# A nanobody against an HPr domain, mutation by mutation

The target is an HPr domain-containing protein from Eubacteriales: MSKKELVVGTSLVERPIAMLVQTAGRYASELHLQMDNKNINLKSIMGVISIGNLVGHDVVISADGPDEEEALEAIVEFLS

The binder is a nanobody, starting as: EVQLVESGGGLVQTGGSLRLSCTASGSISSFLAMGWYRQVPGTQYELVAGITSGGMTIYEDSVKGRFTISRDNAKNTLYLQMNSLKPEDTGMYYCAGYSSSSDGDSWGQGTQVTVSS

Predicted complex (target, then binder):
Amino acid sequence: MSKKELVVGTSLVERPIAMLVQTAGRYASELHLQMDNKNINLKSIMGVISIGNLVGHDVVISADGPDEEEALEAIVEFLS
Amino acid sequence: EVQLVESGGGLVQTGGSLRLSCTASGSISSFLAMGWYRQVPGTQYELVAGITSGGMTIYEDSVKGRFTISRDNAKNTLYLQMNSLKPEDTGMYYCAGYSSSSDGDSWGQGTQVTVSS
């Protein structure tokens, strides 16, 4: 399992939430986003919608699986 | 395990209306978000509309202004009102809900919507 903490950047303002979920779906690893007391599955559009506004918030991304390092890097880049 | 059952699909002419219902076997207030997906056979699932526990809604661009998602927590039911239907809206419509406890989506079995020209 690999984890990274980041502040969600403004690039997300111009990208559809569906692209985040699609990016997560490219990887075999489990991918989660933790914000405040919520921990949601990044491969679910409903999950991502449920968390609300991410921009400017501190989040922790976790990846667990055979491609976890690549998956983590891709998601962190997407949210930067 | 909360089970979801869709109803209200059918055959309707272009310009017509349908209301889909999705009834849960347990409390829908346990879902952080719920919504409707649709699929034409041989294609990927497409998000149609979603609604959060706080009442925020999201719609696919092609349905904005024509479809309305709503829910009634007391009846454990999610609705999709579909107006001004087009042949392109034809597909199998699935209700889904996300909860953190299941770490994923619960899906219904689907209800067919067919819009004739």

The site spans the target's strand residues His32, Ile40 and Asn41, Ser44 in a loop, and a helix carrying Met46, Gly47, Ile49 and Ser50. Numbering is sequential along each chain. Every structure and outcome here is a computed prediction, untested by experiment. Each mutant is compared with the parent sequence, the best design up to that point.

## CDR2 and CDR3 across the site

The first mutant combines T52N, M56Y and S100R. In CDR2, Thr52 rests on the target's Ile49 and Met56 grazes it, while Ser100 in CDR3 brushes the target's Asn39. Does predicted affinity rise or fall?

It rises, and this becomes the parent sequence. Asn52 hydrogen-bonds to the target backbone at Ile49 and Ser50, Tyr56 lies against Gly52, and Arg100 skims Asn37, Lys38 and Asn39. The binder's Ala33 and Leu47 also gain contact with Ile49, and its Tyr37 with Ile45. The new hydrogen bonds plausibly help, but no mutation can be credited alone.

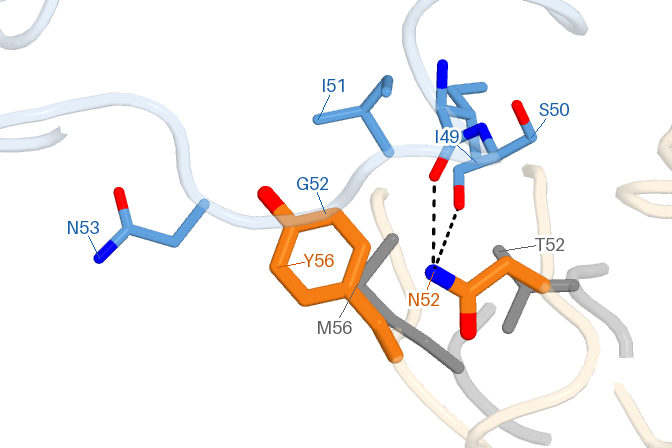
T52N and M56Y near target residues Ile49 to Asn53, with old side chains gray, new ones orange and the target blue. In every panel, a dashed line is a polar contact in that particular model; the text goes by what most predictions agree on, which may be fewer bonds.

Tyr98 in CDR3 covers the target's Ile40, Asn41, Ser44, Met46 and Gly47, and hydrogen-bonds to the Asn41 backbone. Suppose Y98I were introduced: what would happen to binding?

It is predicted to weaken greatly. The pose shifts, Ile98 meets only the target's Met46 and Ser50, and the binder's Asn52 loses its bond to Ser50. A short, branched hydrocarbon probably cannot replace tyrosine's reach and hydroxyl.

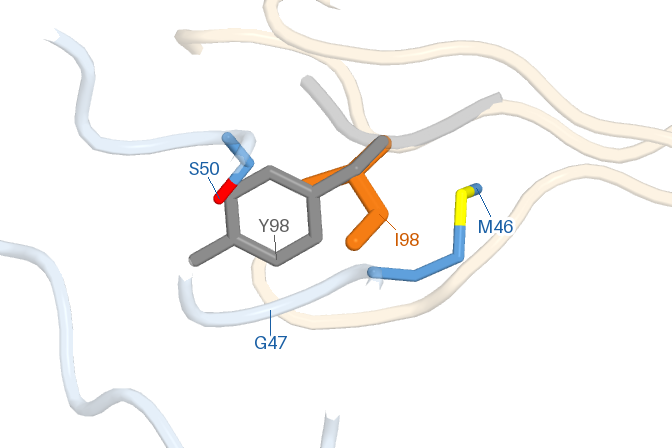
Y98I by the target's Met46, Gly47 and Ser50, with the old binder laid onto the new pose.

Ile58 in CDR2 touches the target's Ile17 and Ile49. After I58V, how well should the nanobody bind?

Better, by prediction, so Val58 joins the parent sequence. It keeps Ile49 and gives up Ile17. The smaller side chain may fit more comfortably, though the contacts do not explain the gain.

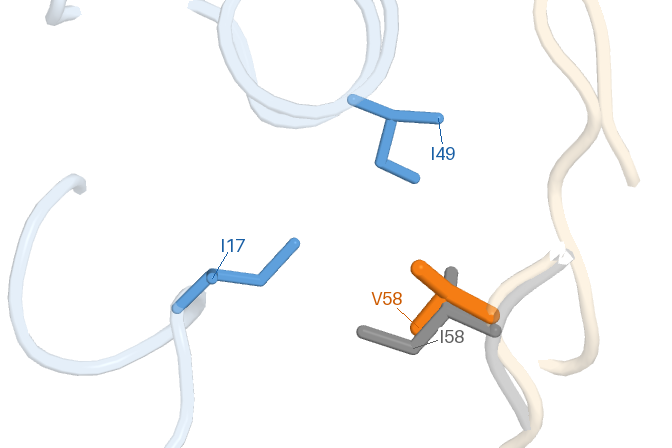
I58V beside the target's Ile17 and Ile49.

## The target's strands and the neighboring helix

Asp103 in CDR3 lies against the target's His32 and Asn41, hydrogen-bonding to His32 and, through its own backbone, to Asn41. Is modelled binding tighter or looser after D103G?

Looser. Only the backbone bond remains, which suggests that the side chain's hold on His32 is useful.

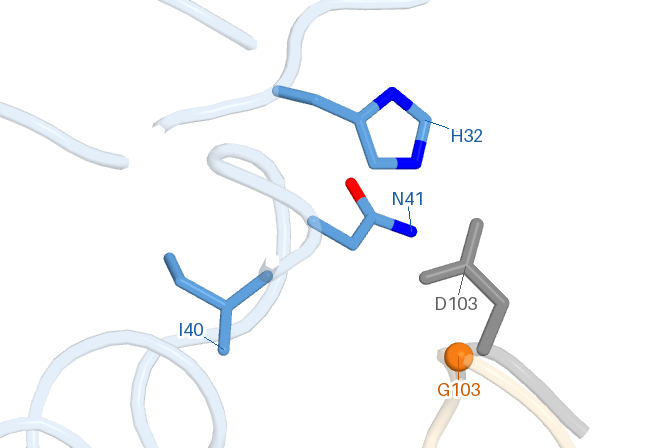
D103G near the target's His32, Ile40 and Asn41.

Next come A33L, G50S and D103E together. Ala33 in CDR1 nestles against the target's Met46, Ile49 and Ser50, Gly50 in CDR2 grazes Ile49, and Asp103 holds His32 and Asn41. Would this mutant be expected to lose its grip?

Yes, badly, and no reliable pose emerges. Larger residues at binder positions 33 and 50 may crowd the helix, but the three effects are entangled.

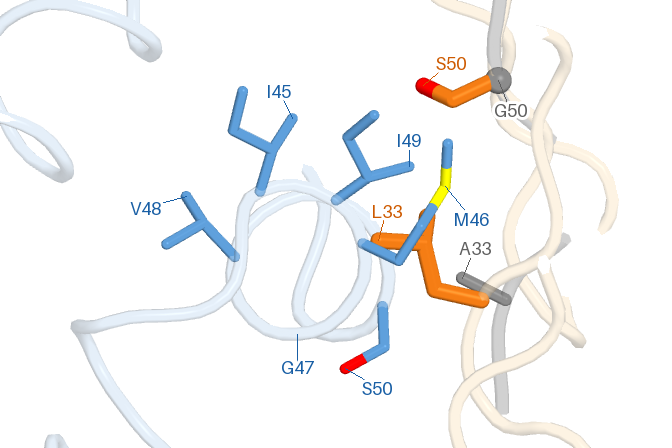
A33L and G50S by target residues Ile45 to Ser50, with the mutant laid onto the earlier design's pose.

Now take D103E alone, lengthening the acid that meets the target's His32 and Asn41. Is affinity predicted to go up or down?

Down, though less than in the triple mutant. Glu103 keeps both hydrogen bonds but no longer sits snugly on either residue, so length seems to matter even with the charge preserved.

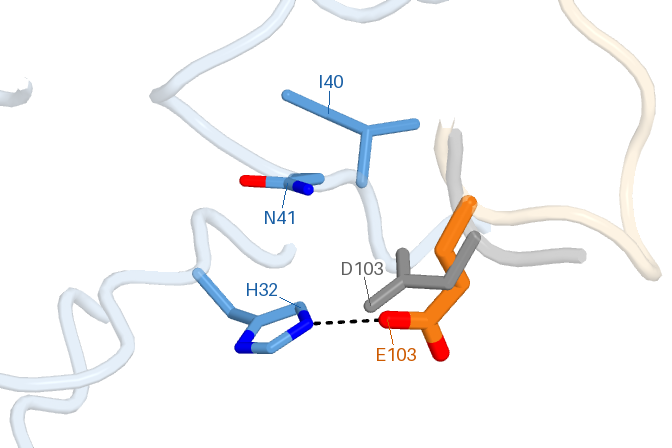
D103E near the target's His32, Ile40 and Asn41.

Suppose Y98Q replaced the ring that stretches from the target's Ile40 to Gly47. What would become of binding?

It would probably weaken sharply, and the complex cannot be modelled with confidence. Glutamine can hydrogen-bond, but lacks the broad, flat surface this patch appears to need.

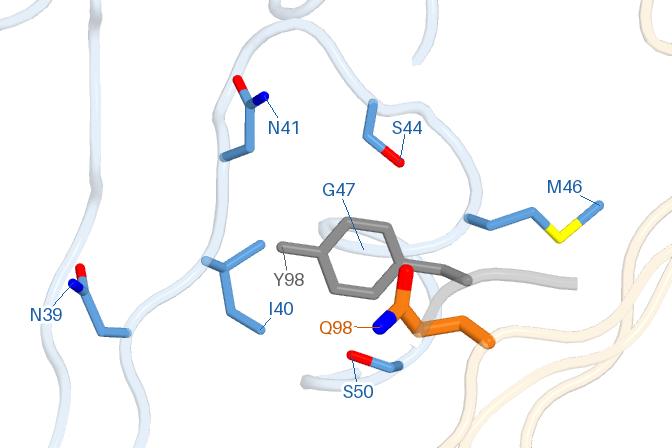
Y98Q among the target's Asn39, Ile40, Asn41, Ser44, Met46, Gly47 and Ser50.

D103N keeps the shape of the residue facing the target's His32 and Asn41 but removes its charge. How well does this mutant bind?

Probably less well than the parent sequence. Like glycine, Asn103 retains just the backbone bond to Asn41. His32 apparently favors a carboxylate over an amide.

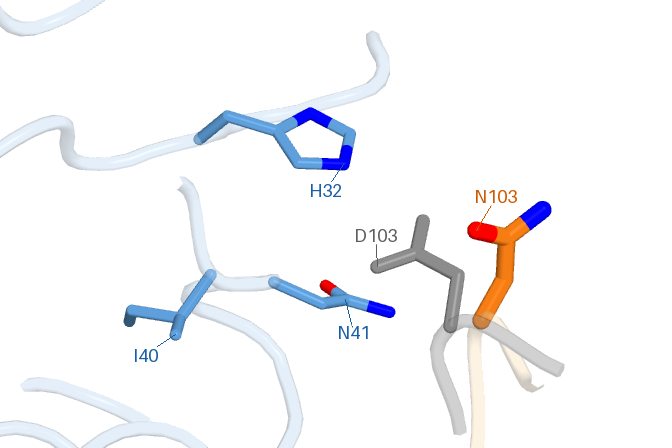
D103N near the target's His32, Ile40 and Asn41.

## Around Ser44 and Ser50 of the target

Asp105 in CDR3 hydrogen-bonds to the target's Ser44. Does D105T make the predicted binding tighter or looser?

Much looser. Thr105 loses that bond and merely brushes the target's Met46. The binder's Tyr98 also parts from Asn41 and Ser44, and its Leu47 from Ile49, so the aspartate may help seat the wider interface.

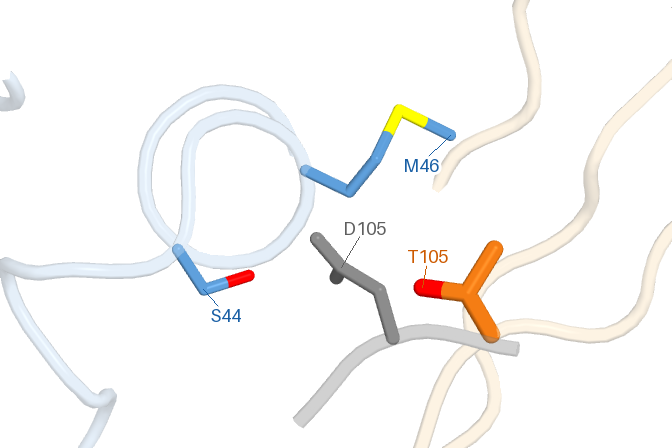
D105T beside the target's Ser44 and Met46.

Leu32 in CDR1 makes only glancing contact with the target's Ser50. Would L32D loosen the modelled grip?

No, it tightens, and Asp32 enters the parent sequence. Its own contact stays faint, but the binder's Arg100 now settles against the target's Lys38 and Ile40. The benefit may be indirect, with the new negative charge easing repulsion between arginine and lysine.

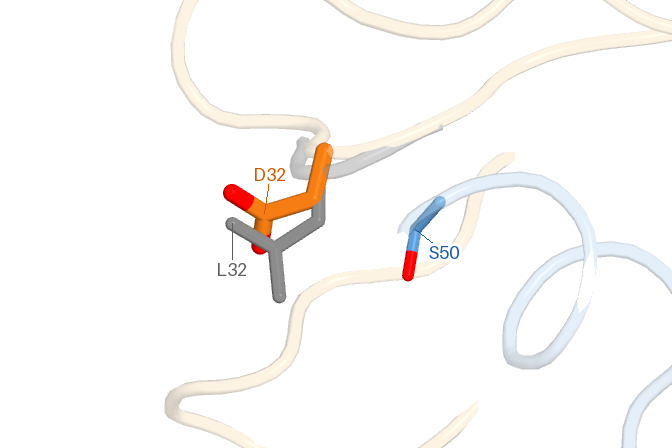
L32D near the target's Ser50.

Y98F removes only the hydroxyl from the tyrosine that covers the target's Ile40 to Gly47 patch and bonds to the Asn41 backbone. Does computed affinity grow or shrink?

It shrinks greatly. The nanobody adopts a different pose, with Phe98 on the target's Ile45 and Ile49. A ring alone seems insufficient, and the hydroxyl probably fixes it in place.

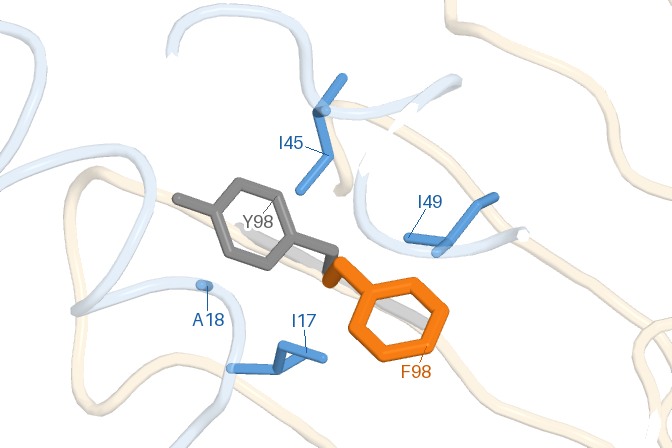
Y98F by the target's Ile17, Ala18, Ile45 and Ile49, with the old binder laid onto the new pose.

Suppose D105K reversed the charge on the partner of the target's Ser44. How would binding respond?

The prediction is a steep decline. Lys105 loses the bond and only skims Met46. The binder's Tyr98 and Arg100 make new contacts with the target's Ser50, but Ala33 loses Met46 and Ile49, and Tyr37 loses Ile45. As with threonine, losing the acid seems to unsettle distant contacts.

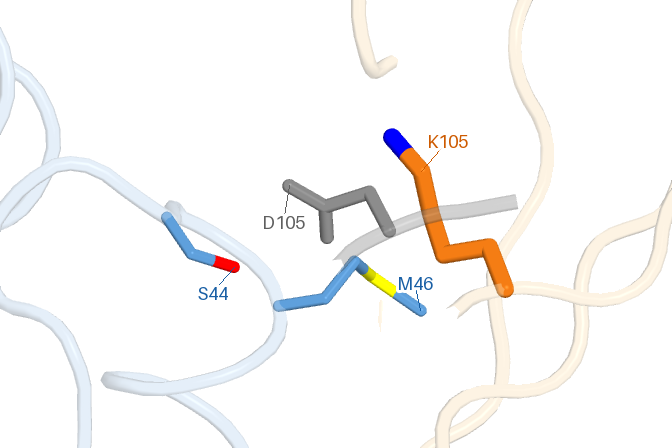
D105K beside the target's Ser44 and Met46.

## The helix face and the Lys38 edge

A33Y puts a large ring where alanine meets the target's Met46, Ile49 and Ser50. How well does the nanobody bind afterward?

Probably far less well, with no dependable pose. Alanine already lies against the helix, likely leaving no room for tyrosine.

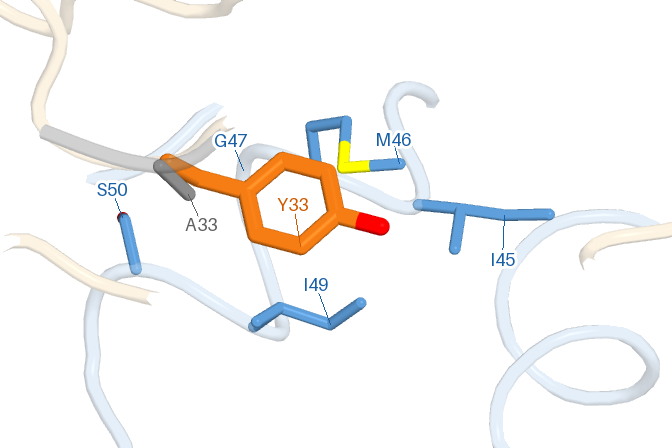
A33Y by the target's Ile45, Met46, Gly47, Ile49 and Ser50, with the mutant laid onto the earlier design's pose.

Arg100 now leans on the target's Ile40 and on Lys38, despite their shared positive charge in the latter case, and hydrogen-bonds to Ser50. Should R100P bind more tightly or more loosely?

More loosely, in the prediction. Pro100 keeps no lasting contact with the target. Relief from repulsion apparently fails to offset the lost reach, and proline may also constrain the loop.

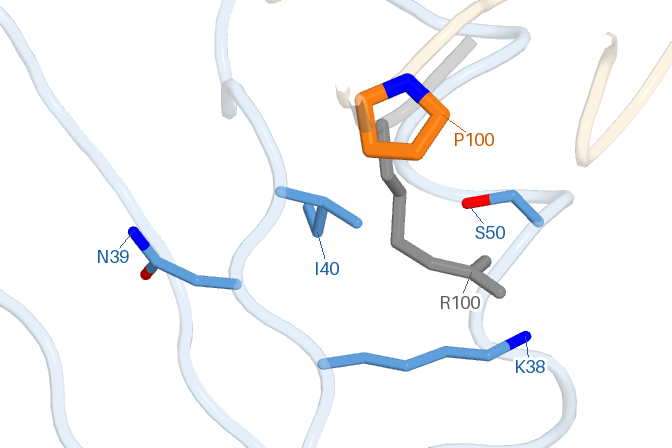
R100P near the target's Lys38, Asn39, Ile40 and Ser50.

Y98T offers a hydroxyl on a short side chain in place of the ring spanning the target's Ile40 to Gly47. Would the predicted grip slip?

Yes, severely, and no trustworthy pose is found. Threonine is probably too short to cover the patch and reach Asn41. Alongside Y98F, this suggests that ring and hydroxyl are needed together.

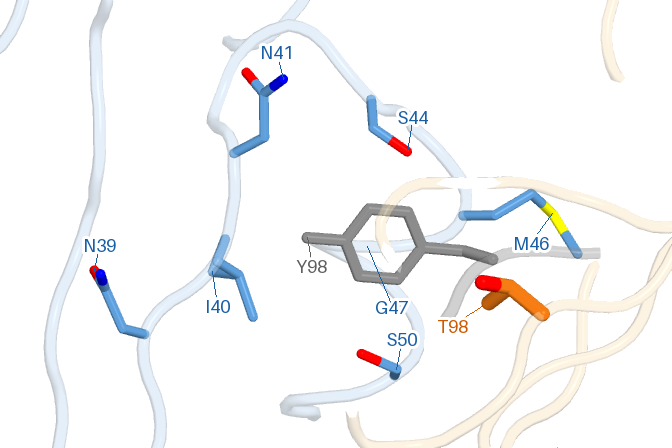
Y98T among the target's Asn39, Ile40, Asn41, Ser44, Met46, Gly47 and Ser50.

Consider A33V, M34S and G50S together. Ala33 contacts the target's Met46, Ile49 and Ser50, Met34 in CDR1 grazes Met46, and Gly50 brushes Met46 and Ile49. Is affinity expected to be gained or lost?

Much is lost, and the binder's placement becomes uncertain. Crowding at the helix is again plausible, as is disturbance of the nanobody's core by M34S, but the causes cannot be separated.

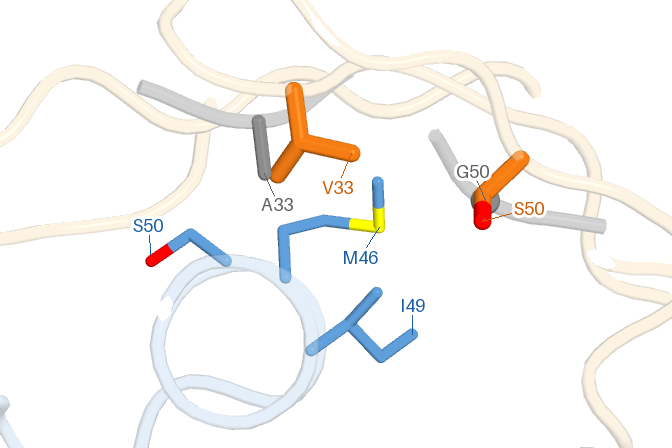
A33V and G50S near the target's Met46, Ile49 and Ser50.

Suppose R100Y replaced the arginine that reaches the target's Lys38, Ile40 and Ser50. What would binding do?

It would probably change little, so the parent sequence keeps arginine. Tyr100 lies against all three residues and hydrogen-bonds to the Ser50 backbone. Reach and hydrogen bonding seem to matter more here than positive charge.

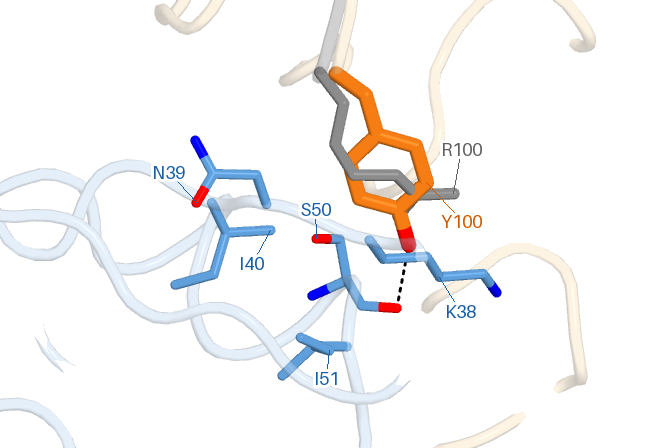
R100Y by the target's Lys38, Asn39, Ile40, Ser50 and Ile51.

The binder's Gly50 sits just within reach of the target's Met46 and Ile49. How good is binding after G50R?

Far poorer, by prediction, with no convincing pose. A long, charged side chain likely has nowhere to go against this hydrophobic surface.

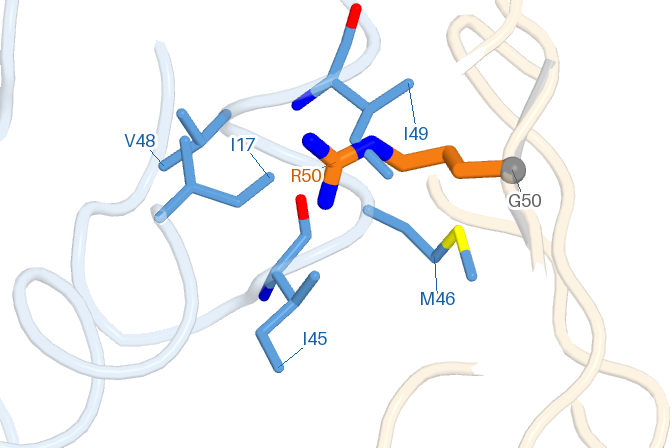
G50R by the target's Ile17, Ile45, Met46, Val48 and Ile49, with the mutant laid onto the earlier design's pose.

D103L puts a hydrophobic side chain where aspartate bonds to the target's His32 and Asn41. Tighter or looser in the model?

Much looser. Leu103 touches His32 and Ile40 but makes neither hydrogen bond. The binder's Tyr37 also loses the target's Ile45, though Arg100 gains a bond to the Ser50 backbone. Nonpolar contact seems a poor substitute for those polar links.

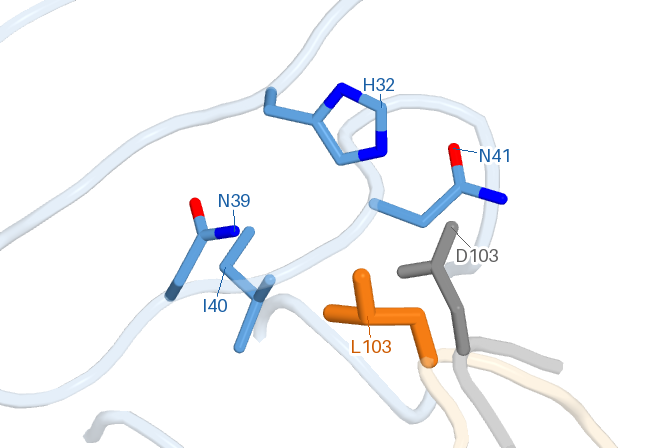
D103L near the target's His32, Asn39, Ile40 and Asn41.

## The whole interface

The best design carries L32D, T52N, M56Y, I58V and S100R. It has a confidently modelled interface and is predicted to bind far better than the starting nanobody.

Its sequence is: EVQLVESGGGLVQTGGSLRLSCTASGSISSFDAMGWYRQVPGTQYELVAGINSGGYTVYEDSVKGRFTISRDNAKNTLYLQMNSLKPEDTGMYYCAGYSRSSDGDSWGQGTQVTVSS

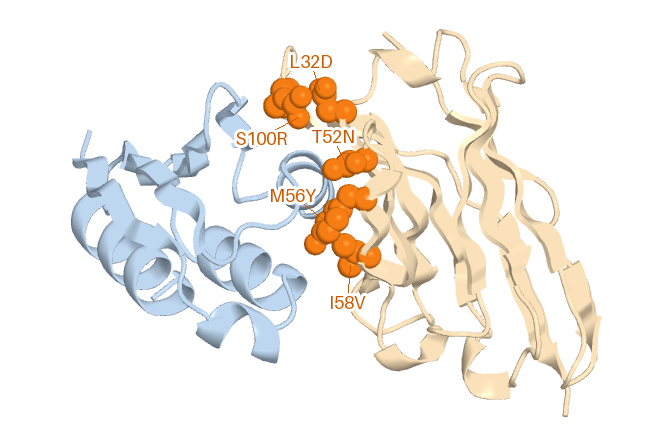
The final complex, with the target pale blue, the binder pale orange and side chains that differ from the start as orange spheres.

The predictions favor three CDR3 anchors: Tyr98, with ring and hydroxyl, between the target's strand and helix; Asp103 against His32; and Asp105 bonded to Ser44. Even close chemical relatives fall short at positions 98 and 103. Binder position 100 suits a long hydrogen-bonding residue, arginine or tyrosine, and aspartate at nearby position 32 is preferred to leucine.

Against the target's hydrophobic Ile45, Met46 and Ile49, the predictions favor a compact Ala33, Gly50 and Val58, supported by framework Tyr37 and Leu47. Asn52 bonds to the helix backbone and Tyr56 covers the following loop, though their separate contributions are unknown. They argue against bulk at binder positions 33 and 50, proline at 100, and giving up any of the three anchors.